A phenylalanine on one helix of the target, flanked by a leucine and two acidic residues, was the landmark of this site on a CBS domain protein from Bacillales. A neighbouring helix added more leucines and ran into a lysine-bearing loop.

Target sequence: MKHITVNDYQSRPVVVSHSTSVYDAICTMFLEDVGTLFVVDAQTTLVGVLSRKDLLRASLGKQTLETIPVSIIMTRMPNITVCKKEDLIIDVANKLIDKQIDGLPIVAEVDRGSGFEVVGRITKTNITALLVDLANDEII

Starting minibinder, 94 residues: MEILEELGDKHIERLKEEFDDDELEILRNFMEVAKEFAERVKEYFGVDDDDDDEDDRRRAENIAFFLFLDLVREDREVYDKFRRAFREEREERR

Co-folded model of the target and the binder:
């Protein structure tokens, strides 16, 4: 467990454009059955994160949800917790617990040090799957 | 059934292909609960004190939409059927 990295237990990221409407973001979160969306710009650089709470807060407003871009309500860089493929799963698990979040974007630095590309996601479900795999393969 | 028509005609047609009458009644009940709860959410947060009629309706629709989808997720079988119908509709619009 201590040597298992994010690269071994990740999922495909669920990503939306910064111009995606709140309505479409709610639909995407529903269809993909996720609690977090990663927001990218036109260059596919990570610019934000949306939680279920963020979308609920937007829904308390009086504007038509189809007209509100997620860029207005998202949590922006640099206030986003991220991880890299080489990070240890135990360290990611501690971050998820400490920050009370369901998952993190897995990022890679883009080109010449200009931002992050989202290359995956790691969630409590991925870590639970690891635990199950360890229990099944674990010869305790 | 008239309450499900508020979800749009295309959604209703897809839903009838996937759901029997008992299951459609569950969806109707979810929408009724979402609408009733939306009014309580507006009251709890005090967000409707200054609304005109259009703003009041829009806010209630936003809240009810979010809550309806969240309630649909509470019944695994309904959720799976609903998201298949919903996903197919979005793909056909492309």
């Amino acid at each position: 467990m201590k040597h298992i990295t994010v690269n071994d237990y990740q999922s495909r990221p669920v990503v939306v454009s910064h111009s995606t409407s709140v309505y479409d973001a709610i639909c995407t979160m529903f269809l993909e059955d996720v609690g977090t969306l990663f927001v990218v710009d036109a260059q596919t650089t990570l610019v934000g994160v949306l939680s279920r709470k963020d979308l609920l807060r937007a829904s308390l407003g009086k504007q038509t949800l189809e007209t509100i871009p997620v860029s207005i309500i998202m949590t922006r860089m640099p206030n986003i917790t991220v991880c890299k493929k080489e990070d240890l799963i135990i360290d990611v698990a501690n971050k998820l617990i400490d920050k009370q979040i369901d998952g993190l974007p897995i990022v890679a630095e883009v080109d010449r040090g200009s931002g992050f590309e989202v290359v995956g996601r790691i969630t409590k479900t991925n870590i639970t799957a690891l635990l199950v795999d360890l229990a099944n393969d674990e010869i305790i | 059934m008239e309450i499900l028509e508020e979800l749009g005609d295309k959604h209703i047609e897809r839903l009838k292909e996937e759901f029997d009458d008992d299951e459609l009644e569950i969806l109707r009940n979810f929408m009724e609960v979402a609408k009733e709860f939306a009014e309580r959410v507006k009251e709890y947060f005090g967000v409707d004190d200054d609304d005109d009629d259009e703003d009041d309706r829009r806010r209630a629709e936003n809240i009810a939409f979010f809550l309806f989808l969240d309630l649909v997720r509470e019944d695994r079988e309904v959720y799976d059927k609903f998201r298949r119908a919903f996903r197919e509709e979005r793909e056909e619009r492309r």

All structures and outcomes here were computed, and none was measured in an experiment.

In the starting model, the binder's fourth and fifth helices surrounded that phenylalanine, target Phe30, and the fourth extended to the target loop around Lys62. Each variant was made by changing the parent, meaning the best design up to that point.

## Variant 1: positions 59 and 65

Tryptophan went in place of Arg59, which hydrogen-bonded to the backbone of target Leu60 and lay against Gly61 and Lys62, and methionine in place of Phe65, which touched target Tyr23 and Ile26. Relative to the parent, these changes made a poorer predicted binder. The model could not place it reliably, so no contacts explained the loss.

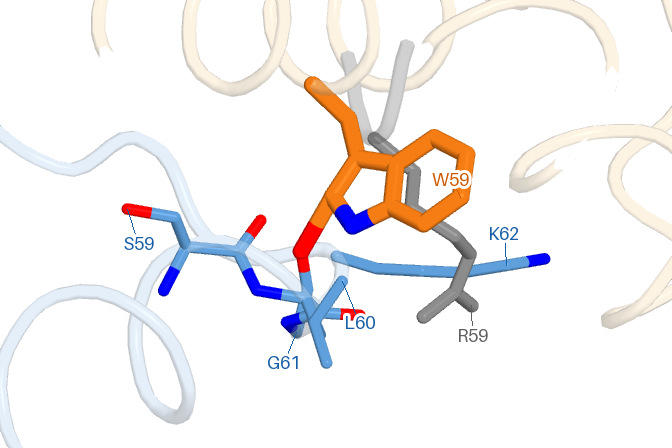
Tryptophan in place of Arg59 beside target Leu60, Gly61 and Lys62, with the old side chain gray, the new one orange and target residues blue. The close-ups each come from a single predicted structure, whose polar contacts are dashed; a bond that most other predictions lack is treated as absent in the text.

## Variant 2: positions 86 and 87

This variant had leucine in place of Phe86, which touched target Cys27, Phe30 and Leu31, and tyrosine in place of Arg87, which hydrogen-bonded to the Leu31 backbone. It was predicted to perform like the parent and was not kept. Both new residues met Leu31 and the leucine still reached Phe30, perhaps enough to offset the lost hydrogen bond and Cys27 contact.

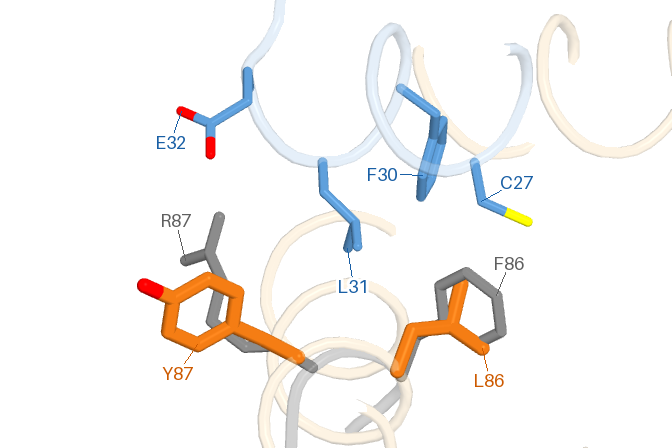
Leucine in place of Phe86 and tyrosine in place of Arg87, near target Cys27, Phe30 and Leu31.

## Variant 3: positions 47 and 79

Tyrosine stood in place of Val47, a loop residue grazing target Leu60, and leucine in place of Tyr79, which touched target Phe30 and Asp33 and hydrogen-bonded to the Phe30 backbone. With these introduced, binding was expected to weaken. No dependable pose emerged, leaving the cause open.

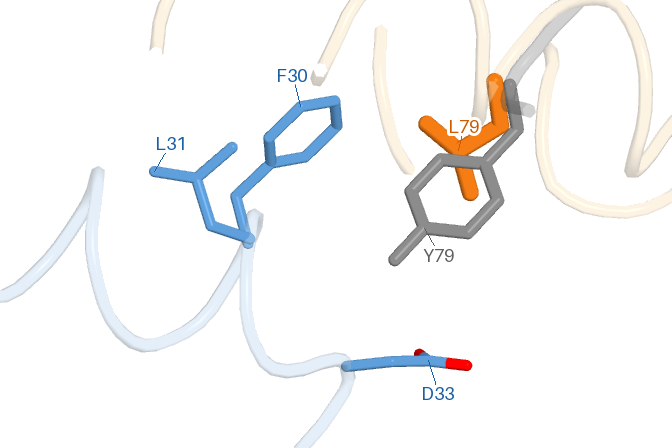
Leucine in place of Tyr79, overlaid on the parent's pose near target Phe30 and Asp33.

## Variant 4: positions 72 and 79

Alanine in place of Val72 and phenylalanine in place of Tyr79 altered two neighbours of target Phe30. The design ended up a weaker predicted binder. Its position on the target was uncertain, though alanine may have been too small to cover the target's ring.

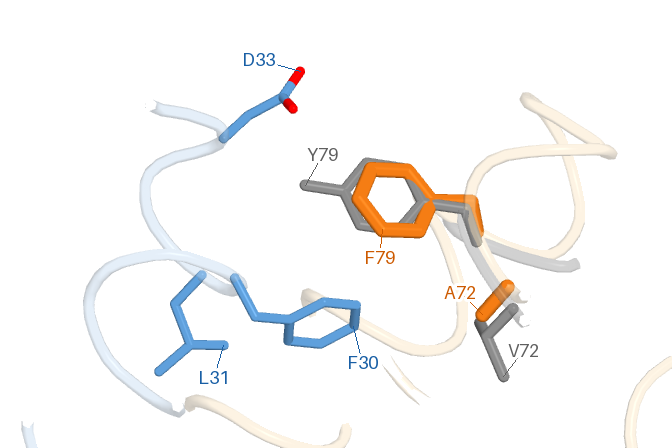
Alanine in place of Val72 and phenylalanine in place of Tyr79, near target Phe30 and Asp33.

## Variant 5: positions 58 and 79

Phenylalanine in place of Tyr79 returned, now with glutamine in place of Arg58, which touched target Lys62 and hydrogen-bonded to Thr64. The pair made a far better predicted binder, which became the parent.

Gln58 kept those contacts and added target Gln63, while Phe79 stayed against Phe30 and Asp33 without its hydrogen bond. Binder Asp51 gained a salt bridge to Lys62. Removing a positive charge beside that lysine plausibly helped, although neither change was tested alone.

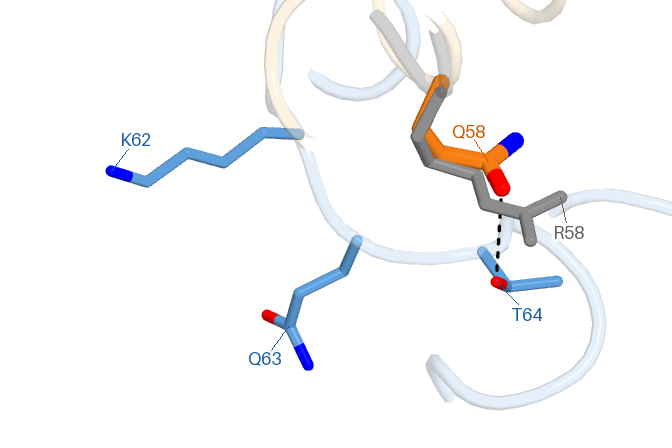
Glutamine in place of Arg58, beside target Lys62, Gln63 and Thr64.

## Variant 6: positions 58 and 69

Glutamate went in place of Gln58, which lay along target Lys62 to Thr64, and tyrosine in place of Leu69, which touched target Phe30. In the prediction, the variant underperformed the parent by a wide margin. Tyrosine may have crowded Phe30, but there was no trustworthy pose to show it.

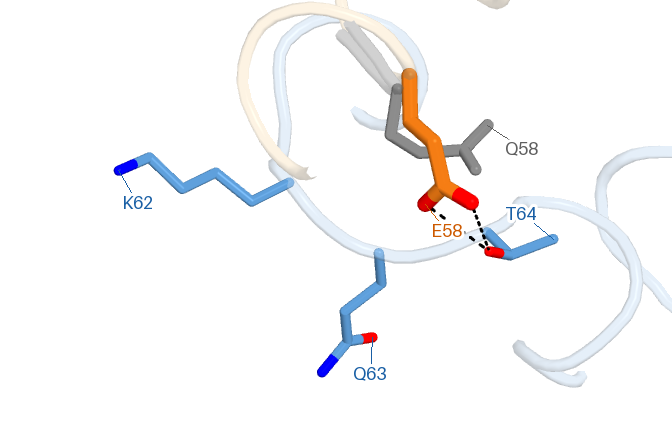
Glutamate in place of Gln58, beside target Lys62, Gln63 and Thr64.

## Variant 7: positions 52 and 63

The changes were serine in place of Asp52, a loop residue without steady target contact, and valine in place of Ile63, which rested on target Leu60. Once they were introduced, predicted binding improved, and both were carried forward. Valine still met Leu60 and serine found no lasting partner, so the contacts did not explain the gain.

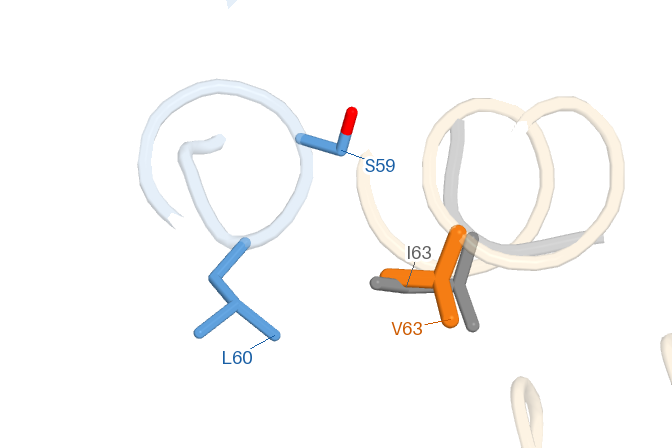
Valine in place of Ile63, near target Ser59 and Leu60.

## Variant 8: positions 73 and 87

Tryptophan stood in place of Arg73, which lay on target Phe30 near Arg52, and methionine in place of Arg87, which touched target Leu31 and hydrogen-bonded to its backbone. The result was a far weaker modelled binder. Tryptophan touched Phe30 and hydrogen-bonded to target Asp33, but methionine made no steady contact, and binder Arg83 and Phe86 lost Phe30. The fifth helix had probably loosened.

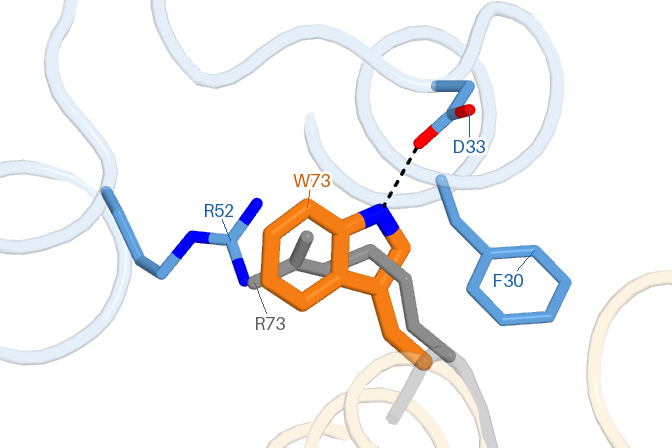
Tryptophan in place of Arg73, among target Phe30, Asp33 and Arg52.

## Variant 9: positions 3 and 79

Threonine went in place of Ile3, which had no steady target contact, and tyrosine in place of Phe79, which touched target Phe30 and Asp33. Compared with the parent, this made a poorer predicted binder. The hydrogen bond to the Phe30 backbone returned, but may not have repaid the cost of stripping water from the hydroxyl. An effect of threonine on the fold could not be excluded.

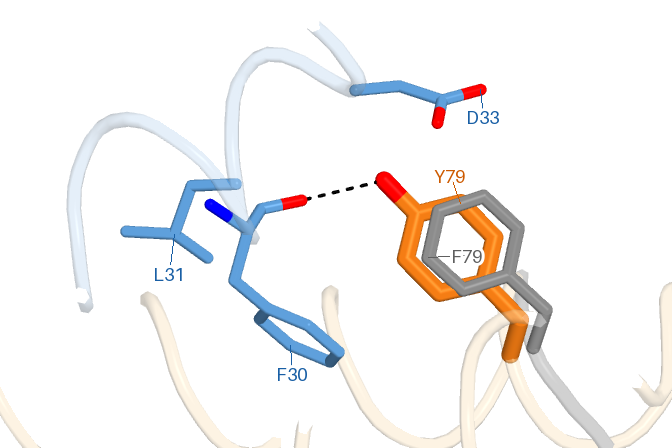
Tyrosine in place of Phe79, near target Phe30 and Asp33.

## Variant 10: positions 11 and 90

This variant had methionine in place of His11, which lacked a steady target partner, and tyrosine in place of Arg90, which formed a salt bridge with target Asp24 and touched Cys27. It was computed to outperform the parent and replaced it.

Tyr90 hydrogen-bonded to Asp24 and lay against both Cys27 and Leu31. Binder Phe65 also reached Cys27, and binder Arg93 gained a hydrogen bond to target Tyr23. A ring with a polar tip seemed suited to this hydrophobic patch with an acidic edge, though Met11, still off the interface, could have helped indirectly.

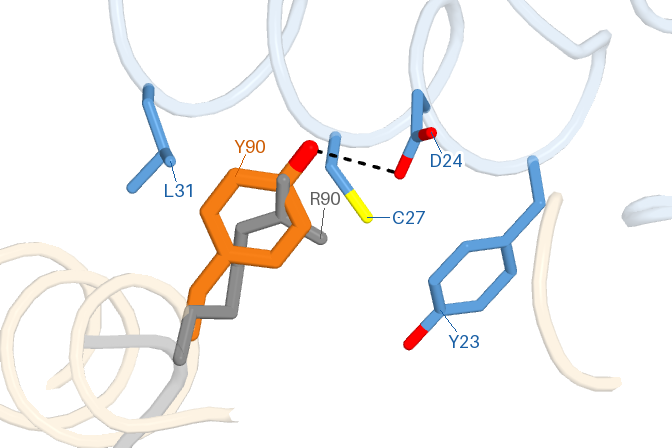
Tyrosine in place of Arg90, near target Asp24, Cys27 and Leu31.

## Variant 11: positions 51 and 79

Valine went in place of Asp51, the salt-bridge partner of target Lys62, and lysine in place of Phe79, which rested on target Phe30 and Asp33. With both introduced, computed binding weakened. Valine merely touched Lys62. Lys79 left Phe30 and, along with binder Arg83, paired with Asp33, while binder Arg73 lost that partner. The new salt bridges apparently did not make up for what was lost.

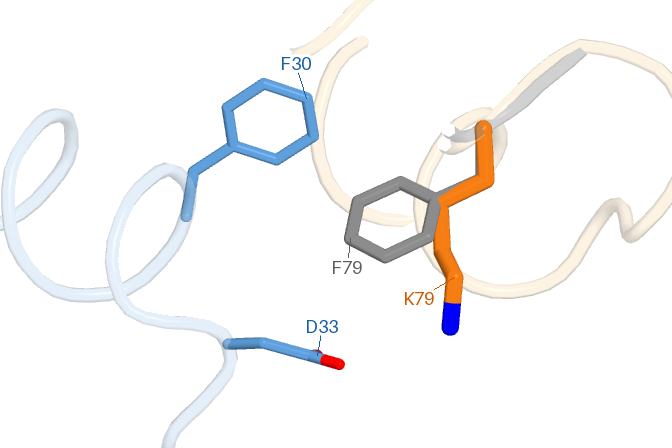
Lysine in place of Phe79, beside target Phe30 and Asp33.

## Variant 12: positions 51 and 66

Tyrosine stood in place of Asp51, which paired with target Lys62, and isoleucine in place of Phe66, which sat among target Ile26, Arg52, Leu55 and Leu56. The binder came out weaker in the prediction. Tyrosine touched Lys62 and isoleucine no longer reached Arg52, so either the missing charge or the smaller side chain could have been responsible.

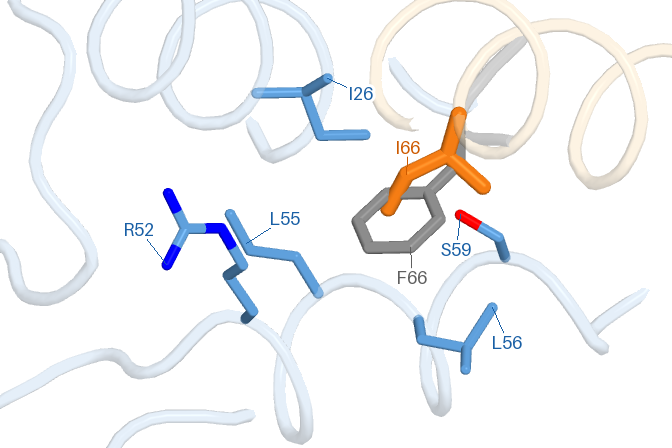
Isoleucine in place of Phe66, among target Ile26, Arg52, Leu55 and Leu56.

## Variant 13: positions 82 and 87

Methionine went in place of Phe82, a neighbour of target Phe30, and lysine in place of Arg87, which hydrogen-bonded to the backbone of target Leu31. Together they made a far poorer predicted binder than the parent. Both still touched their partners, but the hydrogen bond disappeared and binder Phe65 lost target Cys27. Preserving hydrophobicity and charge seemed insufficient without the ring's shape or arginine's reach.

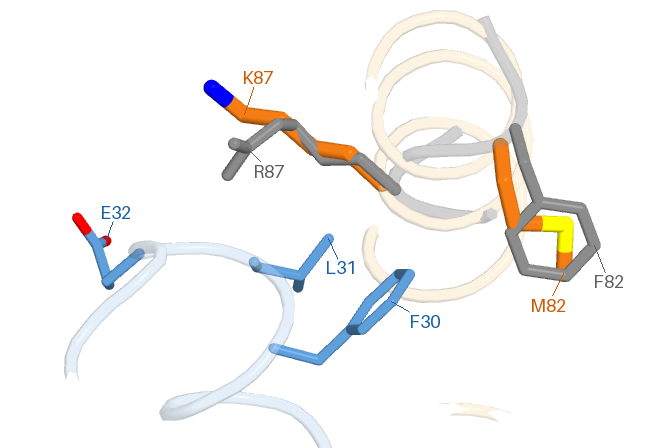
Methionine in place of Phe82 and lysine in place of Arg87, near target Phe30 and Leu31.

## Variant 14: positions 58 and 73

The changes were tyrosine in place of Gln58, which hydrogen-bonded to target Thr64, and asparagine in place of Arg73, which lay on target Phe30 and paired with Asp33. The variant was predicted to fall far short of the parent. Tyrosine only grazed the target loop, and asparagine reduced the salt bridge to a hydrogen bond. Binder Asn62 lost its bond to target Gly61 and binder Phe79 left Phe30, suggesting disruption at both ends of the site.

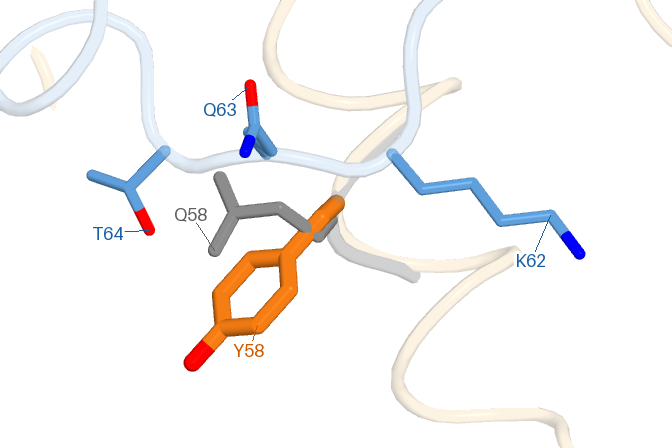
Tyrosine in place of Gln58, beside target Lys62, Gln63 and Thr64.

## Variant 15: positions 45 and 65

Methionine stood in place of Phe45, which touched target Leu60, and valine in place of Phe65, which spanned target Tyr23, Ile26 and Cys27. When these were introduced, modelled binding weakened sharply. Methionine scarcely reached Leu60, valine kept only Tyr23, and binder Arg93 lost its hydrogen bond to that residue. The two rings had probably covered surface their replacements could not.

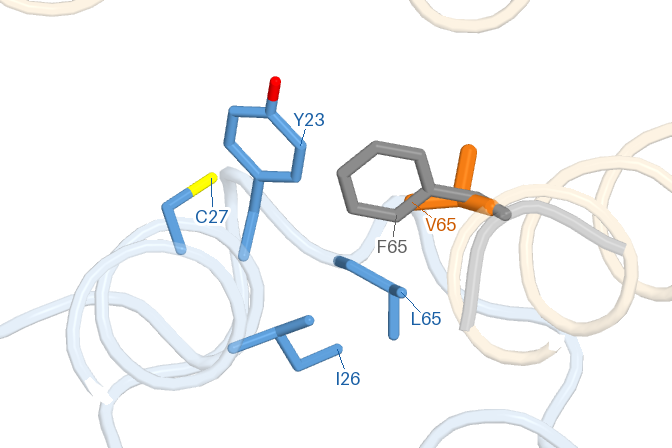
Valine in place of Phe65, near target Tyr23, Ile26 and Cys27.

## Variant 16: positions 66 and 93

Serine went in place of Phe66, nestled among target Ile26, Arg52, Leu55 and Leu56, and lysine in place of Arg93, which touched and hydrogen-bonded to target Tyr23. The swaps left a weaker predicted binder. Serine hydrogen-bonded to target Ser59, lysine had no steady contact, and binder Arg94 paired with target Asp24. These polar gains likely could not replace the lost packing.

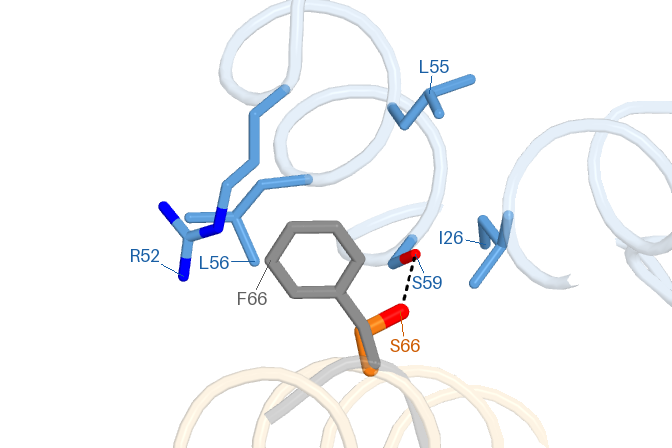
Serine in place of Phe66, near target Ile26, Leu55, Leu56 and Ser59.

## Variant 17: positions 55 and 62

Glutamine stood in place of both Asp55, which paired with target Lys62, and Asn62, which touched target Ser59 and Leu65 and hydrogen-bonded to the Gly61 and Gln63 backbone. Relative to the parent, this gave a poorer predicted binder. The salt bridge vanished, Gln62 bonded to the backbone of Ser59, Gln63 and Leu65, and binder Phe65 lost target Ile26 and Cys27. The longer amide may have displaced the fourth helix.

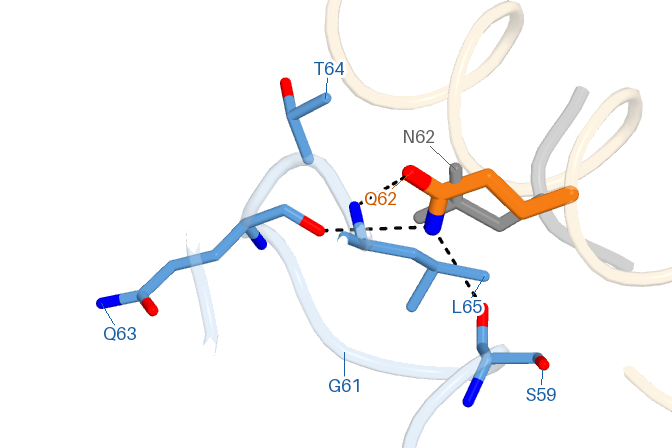
Glutamine in place of Asn62, near target Ser59, Gly61, Gln63 and Leu65.

## The design and the site

The best predicted design was variant 10: MEILEELGDKMIERLKEEFDDDELEILRNFMEVAKEFAERVKEYFGVDDDDSDEDDRQRAENVAFFLFLDLVREDREVFDKFRRAFREEYEERR

It carried Met11, Ser52, Gln58, Val63, Phe79 and Tyr90, had a confidently modelled interface, and was predicted to bind far better than the start.

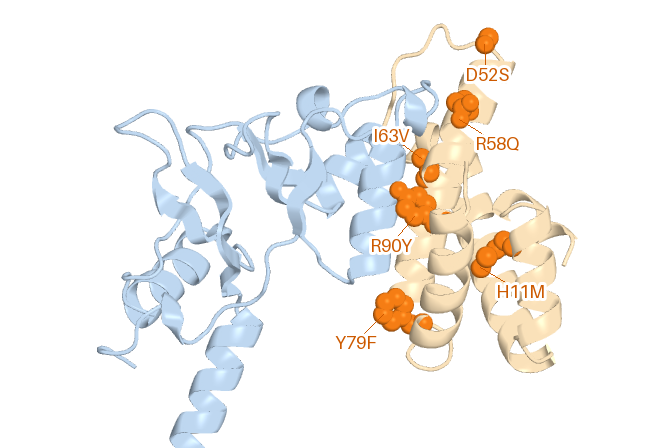
The whole final complex, with the target pale blue, the binder pale orange and side chains that differ from the start as orange spheres.

Because changes came in pairs, preferences at single positions remained inferences. The predictions favored enclosing target Phe30 with hydrophobic side chains at binder positions 69, 72, 79, 82 and 86, with phenylalanine at 79 and leucine tolerated at 86. At the rim they favored arginine at 73 for target Asp33 and at 87 for the Leu31 backbone. Aromatic rings at binder positions 45, 65 and 66 covered the adjoining hydrophobic surface, and tyrosine at 90 linked target Asp24 with Cys27 and Leu31.

Along the target's Lys62 loop, the predictions favored acids at binder positions 51 and 55 and neutral amides at 58 and 62, glutamine and asparagine respectively. They argued against shrinking the rings at 65 and 66, trading packing for extra polar bonds, and replacing the rim arginines, even with lysine at 87.